Q: What is the target, and where does the binder sit?

A: It is L-rhamnose mutarotase from Deinococcus. The binder, a nanobody, is modelled against a site made mostly of helices and loops. All structures and outcomes here are computed predictions, plausible but never measured.

Q: The target sequence is: MQRIASVIRLRPEHRDEYLRLHANPWPEVMATLRRVGVSNYSIFLHGDTLFSYLEFHGNSWEEAQAEIARDPKTREWWTHTDPCQEPVPGARPGEWWSTMTPVFLLE

The starting nanobody, numbered sequentially along its chain, is: QVQLQESGGGSVQAGGSLKLSCAASGRTFGFFVMGWFRQAPGQDREFVATIFLSGYTQYADSVKGRFTISRDNAKNTGYLQMNSLKPEDTAVYYCAALNLRFGSLDDDFAYWGQGTQVTVSS

Predicted complex (target, then binder):
Amino acid sequence: MQRIASVIRLRPEHRDEYLRLHANPWPEVMATLRRVGVSNYSIFLHGDTLFSYLEFHGNSWEEAQAEIARDPKTREWWTHTDPCQEPVPGARPGEWWSTMTPVFLLE
Amino acid sequence: QVQLQESGGGSVQAGGSLKLSCAASGRTFGFFVMGWFRQAPGQDREFVATIFLSGYTQYADSVKGRFTISRDNAKNTGYLQMNSLKPEDTAVYYCAALNLRFGSLDDDFAYWGQGTQVTVSS
């Protein structure tokens, strides 16, 4: 199992839309995430920064992300959420959600 | 198997324009990110531009306002329109693609083209 924490910037002009979307998440999008082995997926907001945490139980996170991306409903969902977001300052080229380095774990 | 094929490179005088294309083919479809990198002789490869599936774009400071990246998702093709070219833009231009929405700590683009030469004379 892998613990994956990431950050992205929430565009202030789209804050209400982002929150509205996540108050009414799409069941097919959540079903796709569960099917590929994602659990305990949480998103937190502080200032203009979104923090996400998820646990991945599959064999390859790269392959799981590719399978998620093939789901038409998930791709449609992203047409609504992606305009609300942008990479954090200092994100590497092509980095949408920036993955954080783990520094401590207490089980 | 994914393959990336660049086209549209060539020679042009300073102030001129070129449009690069990158056609993606293979078993994998729907890259999250398509991008362009360049490498001049004796230099490290440098970032030029990326475009996300959503249409969000990133540009290196050196090309902002002069270069425009775009994509046609139906054709699985990316484009780099290069205007107001300078001799400093002379490089081999590489198309790249990535299928990750969450960056990894070991991030490199997963797929690369063979490169196309762009030469800008003074």
């Amino acid at each position: 199992m892998q613990r994956i924490a990431s950050v992205i910037r929430l565009r202030p002009e789209h804050r209400d839309e982002y929150l509205r979307l996540h108050a009414n998440p799409w069941p097919e999008v959540m079903a796709t995430l569960r099917r590929v082995g994602v659990s305990n997926y949480s998103i937190f907001l502080h200032g203009d920064t979104l923090f996400s945490y998820l646990e991945f139980h599959g064999n390859s996170w790269e392959e799981a992300q590719a399978e998620i991306a093939r789901d038409p409903k998930t791709r449609e969902w992203w047409t609504h959420t992606d305009p609300c977001q942008e990479p954090v300052p200092g994100a590497r080229p092509g980095e949408w959600w920036s993955t954080m380095t783990p520094v401590f774990l207490l089980e | 198997q994914v393959q990336l094929q660049e086209s549209g490179g060539g020679s042009v005088q300073a102030g001129g324009s070129l449009k690069l294309s990158c056609a993606a083919s293979g078993r994998t479809f729907g890259f999250f990110v398509m991008g362009w990198f360049r490498q001049a002789p004796g230099q490290d490869r440098e970032f030029v531009a990326t475009i996300f599936l959503s249409g969000y774009t990133q540009y290196a400071d050196s090309v902002k306002g002069r270069f425009t990246i775009s994509r046609d998702n139906a054709k699985n093709t990316g484009y780099l329109q290069m205007n107001s070219l300078k001799p400093e833009d002379t490089a081999v231009y590489y198309c790249a693609a990535l299928n990750l929405r969450f960056g990894s700590l070991d991030d490199d683009f997963a797929y690369w083209g063979q490169g196309t030469q762009v030469t800008v004379s003074s």

The first candidate swaps T to P at position 50, S to R at 54 and F to V at 109. T50 touches target P93, S54 target D82, and F109 target P93 and G94. What is the predicted effect on binding?

A: Strongly negative, so the start remains the incumbent, the best design so far. No reliable pose emerges. Proline may distort CDR2, but no swap can be blamed individually.

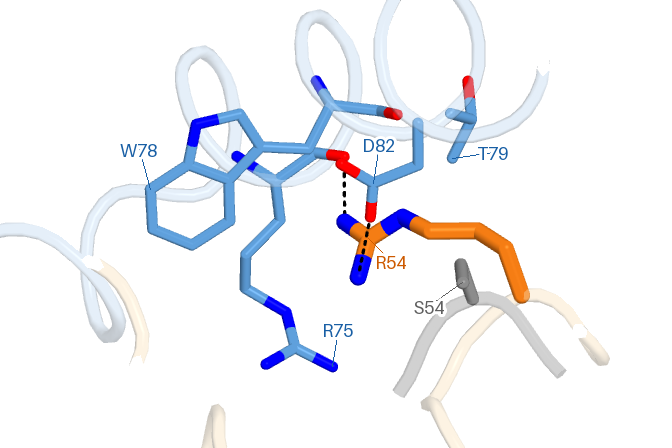
S to R at position 54 with target R75, W78, T79 and D82; old side chains are gray, new ones orange and target residues blue. Only one of the repeated predictions is pictured each time, with dashes for its possible hydrogen bonds; only those that persist from model to model count as bonds in the text.

Q: N99 in CDR3 grazes target Q65 and A66. Does N to D at position 99 bind more tightly than the incumbent?

A: Yes, it is predicted to, and it is kept. D99 has no stable contact, but binder F29 gains target R75, and binder Q58 hydrogen-bonds to the backbone of target R92. The benefit may be indirect, through loop positioning.

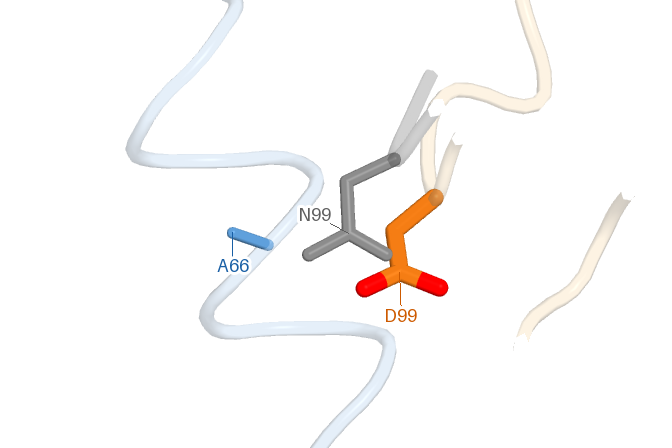
N to D at position 99 with target A66.

Q: S104 in CDR3 has a backbone hydrogen bond to target R92. Does S to G at position 104 improve binding?

A: No, predicted binding is on a par, and the incumbent stays. G104 only brushes target R92 and E95, and binder D107 stops packing against that arginine. The serine side chain seems dispensable.

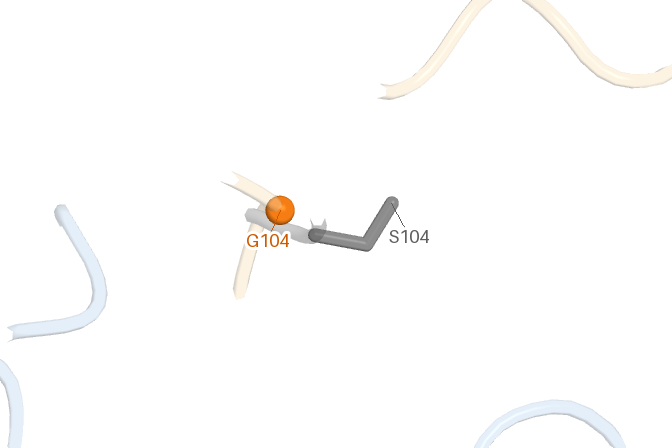
S to G at position 104, with no target residue close enough to draw.

Q: F102 in CDR3 nestles among target S6, W61, Q65 and W97, its backbone bonded to Q65. How would you describe the impact of F to N at position 102?

A: Negligible in the model, so F102 stays. Asparagine keeps the backbone bond and hydrogen-bonds to target S6 and T99, while binder G103 loses its bonds to target W97 and T99. New polar contacts may offset the lost packing.

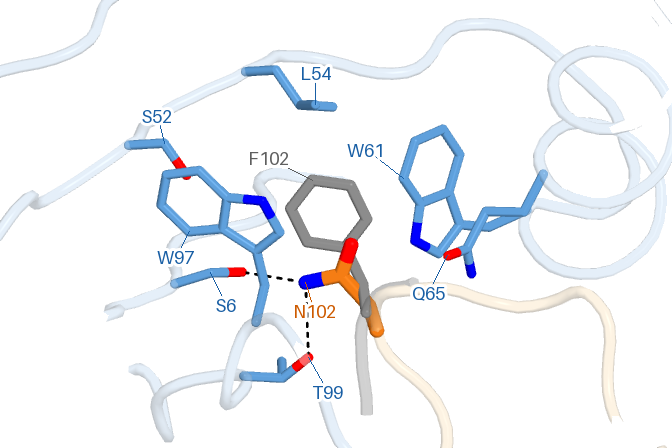
F to N at position 102 with target S6, W61, Q65, W97 and T99.

Q: Next come F to N at position 29, Q to L at 58 and F to Q at 102. F29 lies against target R70 and R75, Q58 bonds to the target backbone at R92 and G94, and F102 sits as before. Does the grip weaken or strengthen?

A: The predicted grip weakens, so none is kept. N29 retains only target R75, L58 cannot make glutamine's hydrogen bonds, and Q102 packs against just target W97. Any of these losses could contribute.

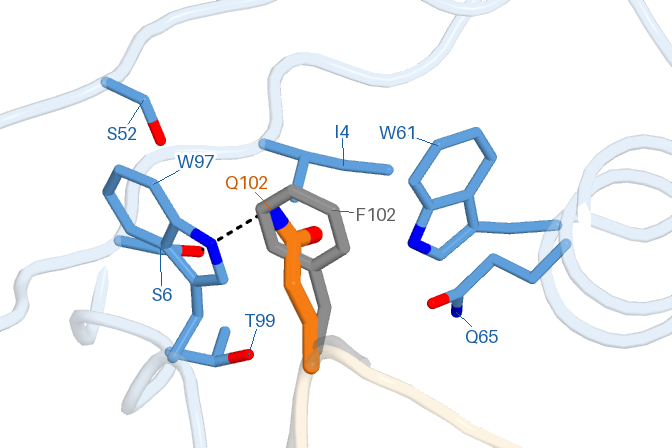
F to Q at position 102 with target S6, W61, Q65 and W97.

Q: G30 in CDR1 has no lasting target contact. What is the effect of G to P at position 30?

A: Positive, by prediction, and it joins D99 in the incumbent. P30 makes no lasting contact either, so contacts don't explain the gain. Proline may stiffen the loop in a useful shape.

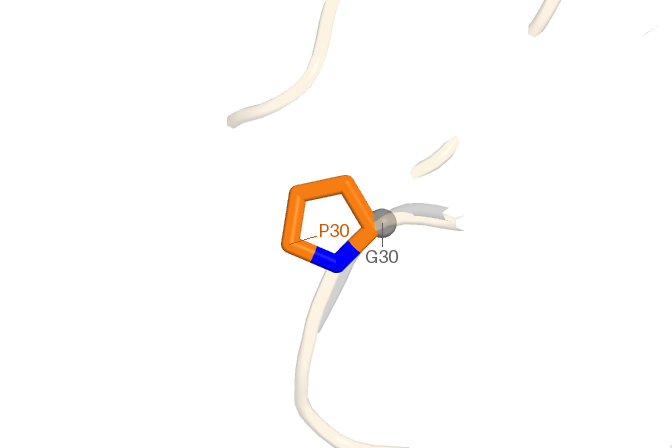
G to P at position 30, with no target residue near enough to show.

Q: Consider F to Y at position 32, L to S at 105 and D to V at 108. F32 touches target W96, L105's backbone bonds to target R92, and D108 has no regular partner. Is binding tighter?

A: No, it is predicted to be looser, and the incumbent stands. Y32 adds packing with target W78 and hydrogen bonds to target D82 and W96, S105 keeps the backbone bond, and V108 stays unengaged. Binder F52 loses target P87 and binder Q58 its bond to target R92, which may outweigh the gains.

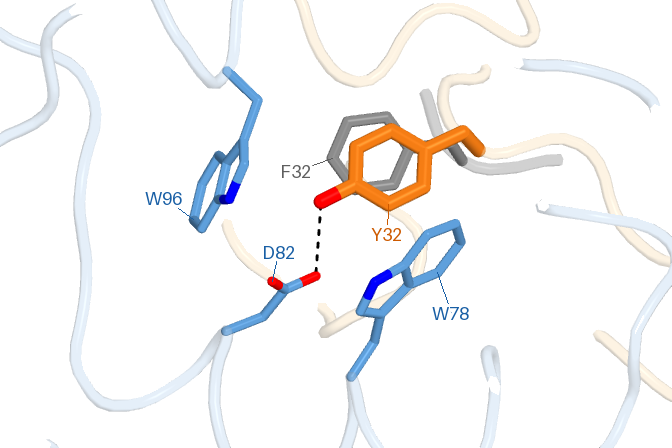
F to Y at position 32 with target W78, D82 and W96.

Q: Now take F to Y at position 32 and D to V at 108 with S to G at 104, where the incumbent's serine has no stable contact. Does binding improve?

A: No, predicted binding declines, and the candidate is dropped. Y32 makes the same bonds, G104's backbone bonds to target R92, and V108 reaches target G94. The same losses recur, and binder V33 leaves target G94. Added hydrogen bonds evidently guarantee nothing.

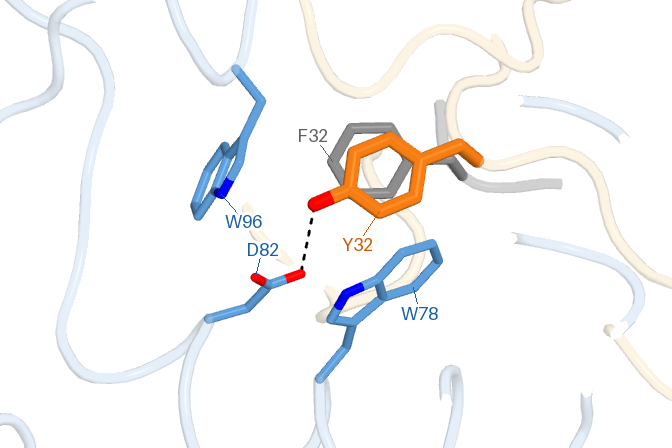
F to Y at position 32 beside target W78, D82 and W96.

Q: What is the impact of S to G at position 104 alone, replacing that unengaged serine in the present incumbent?

A: Negligible, most likely, and it is not adopted. G104 bonds to target R92 through its backbone, which requires no side chain.

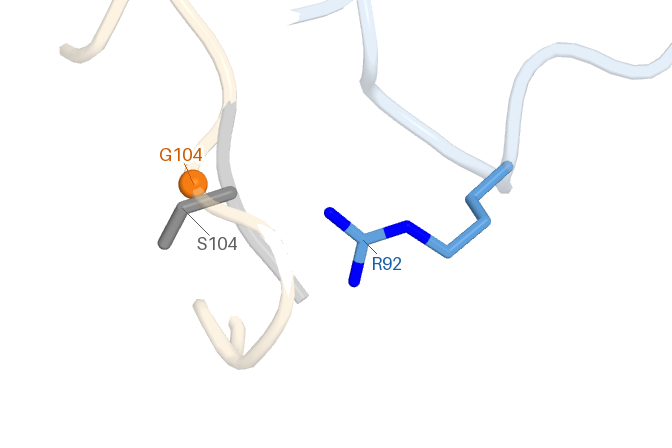
S to G at position 104 with target R92.

Q: F52 in CDR2 rests on target P87, G94, E95 and W96. Does F to D at position 52 weaken or strengthen the grip?

A: It greatly weakens the predicted grip, so F52 stays. The model finds no convincing pose. Aspartate probably fails by removing a broad nonpolar face and putting negative charge near target E95.

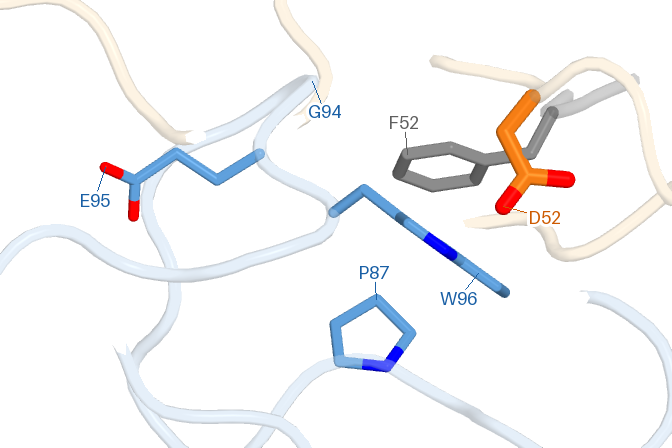
F to D at position 52 with target P87, G94, E95 and W96.

Q: L105 bonds through its backbone to target R92. What is the effect of L to S at position 105?

A: Neutral, as computed, and the incumbent holds. S105 merely skims target R92, suggesting that neither the leucine nor that bond matters much.

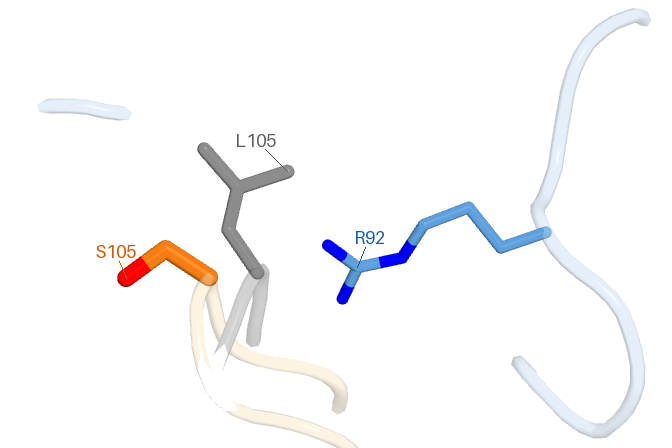
L to S at position 105 with target R92.

Q: Another candidate has V to N at position 33, Q to S at 58 and R to Y at 101. V33 touches target G94, and Q58 bonds to target R92 and G94. R101 lies against target W78, forms a salt bridge with target D82, and has backbone bonds to target Q65 and W97. Does it bind more tightly?

A: No, far less tightly in the model, and it is discarded. The pose shifts, and N33 and S58 lose contact. Y101 hydrogen-bonds to target D82 but has no charge for a salt bridge. Several anchors probably give way together.

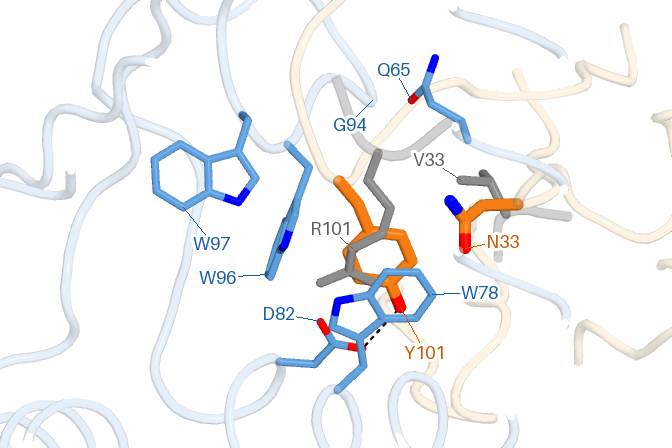
R to Y at position 101 and V to N at 33 with target Q65, W78, D82, G94, W96 and W97.

Q: What about Y to I at position 56, R to V at 101 and F to N at 109? Y56 touches target E86, P87 and W96, R101 pairs with target D82, and F109 covers target P93 and G94. Does binding improve?

A: No, computed binding declines, leaving the incumbent in place. I56 keeps the same partners, but V101 loses the salt bridge, N109 moves to target E62, and binder G103 loses its backbone bonds. The CDR3 swaps look the likelier cause.

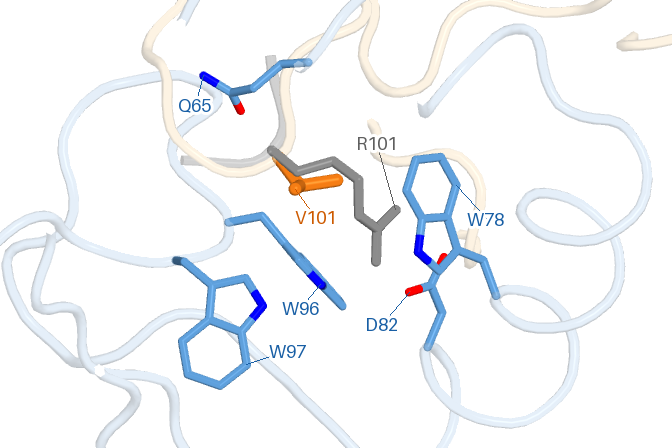
R to V at position 101 with target Q65, W78, D82, W96 and W97.

Q: How would you describe R to S at position 101 alone, replacing the arginine that meets target W78 and D82?

A: Negative, most likely, so R101 stays. Serine keeps the backbone bonds to target Q65 and W97 but loses the packing and salt bridge. That points to the long, positive side chain itself, consistent with the tyrosine and valine candidates.

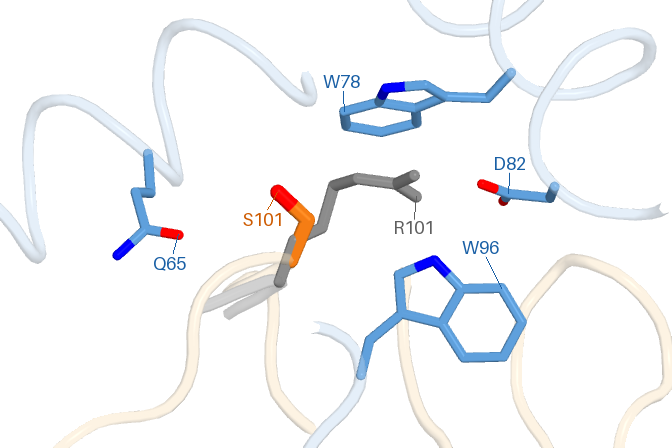
R to S at position 101 with target Q65, W78, D82 and W96.

Q: Take Q to Y at position 58, S to K at 104 and F to M at 109. Q58 and F109 hold the target loop from R92 to G94, while S104 is unengaged. Is the grip weaker or stronger?

A: Weaker, by prediction, and nothing carries forward. Y58 only grazes target A91, K104 lies against target R92, and M109 moves to target E62. Binder G103 again loses its bonds. Giving up the original contacts at 58 and 109 may be the cost.

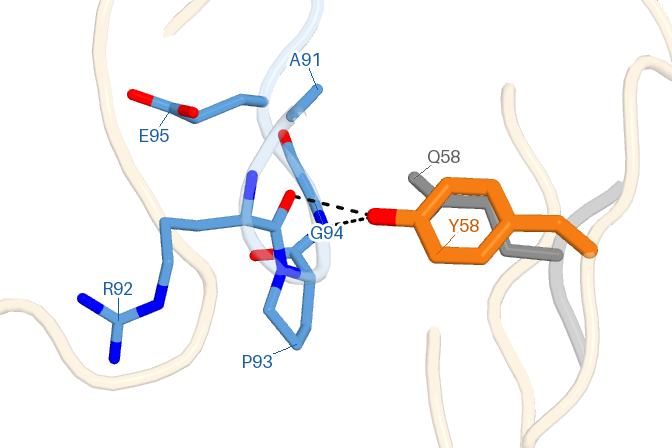
Q to Y at position 58 with target A91, R92, P93, G94 and E95.

Q: What is the effect of F to S at position 29, L to T at 98 and L to S at 105? F29 touches target R70 and R75, L98 brushes target G94, and L105's backbone bonds to target R92.

A: Neutral in the model, so the incumbent remains. S29 scarcely reaches target R75, T98 has no stable contact, and S105 keeps the bond. A new salt bridge from binder D108 to target R92 may compensate for lost packing.

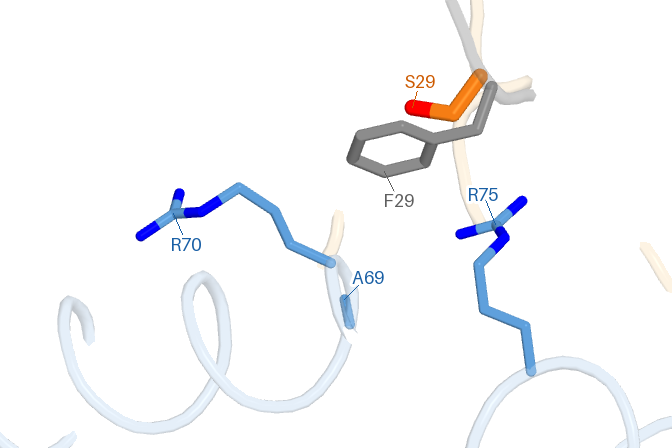
F to S at position 29 with target A69, R70 and R75.

Q: Combine F to Y at position 32, L to T at 98 and D to V at 108. F32 touches target W96, L98 brushes target G94, and D108 is unengaged. Does this bind more tightly than the incumbent?

A: Yes, it is predicted to, and it takes over. Y32 packs against target W78 and W96 and hydrogen-bonds to target D82 and W96. V108 meets target R92 and G94, while T98 has no lasting contact. The swaps at 32 and 108 also appear in two losing candidates, so T98 may help the loop accommodate them, though contacts don't settle this.

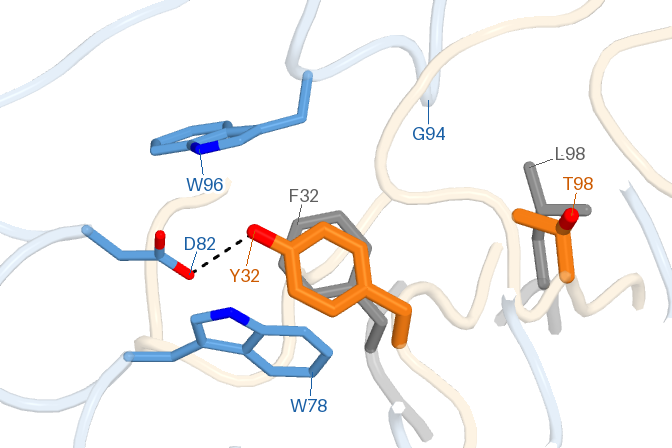
F to Y at position 32 and L to T at 98 with target W78, D82, G94 and W96.

Q: Which design is best overall?

A: That one, carrying P30, Y32, T98, D99 and V108. It is predicted to bind far better than the start, with a confidently modelled interface. Its sequence is: QVQLQESGGGSVQAGGSLKLSCAASGRTFPFYVMGWFRQAPGQDREFVATIFLSGYTQYADSVKGRFTISRDNAKNTGYLQMNSLKPEDTAVYYCAATDLRFGSLDDVFAYWGQGTQVTVSS

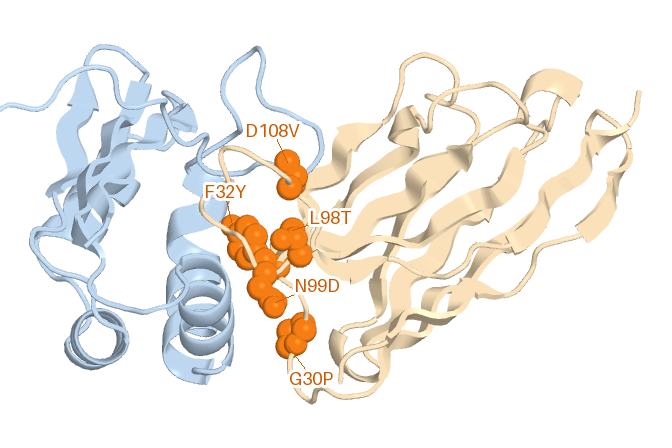
The whole final complex, target pale blue and binder pale orange, with side chains that differ from the start as orange spheres.

Q: What does this target want from a binder?

A: The predictions most clearly favor an aromatic face at binder position 52, against target G94 to W96, and arginine at 101, against target W78 and D82. Backbone bonds from binder positions 101 to 103 fasten CDR3 to target Q65, W97 and T99.

With less certainty, since these swaps come in groups, they favor glutamine at 58 and phenylalanine at 109 beside the target loop around G94, and binder Y32, T98 and V108 as a set. Proline at 30 and aspartate at 99 seem to help indirectly. Position 102 tolerates asparagine, 104 glycine and 105 serine, without gain. The predictions argue against an acid at 52, an uncharged replacement at 101, and disturbing several anchors at once.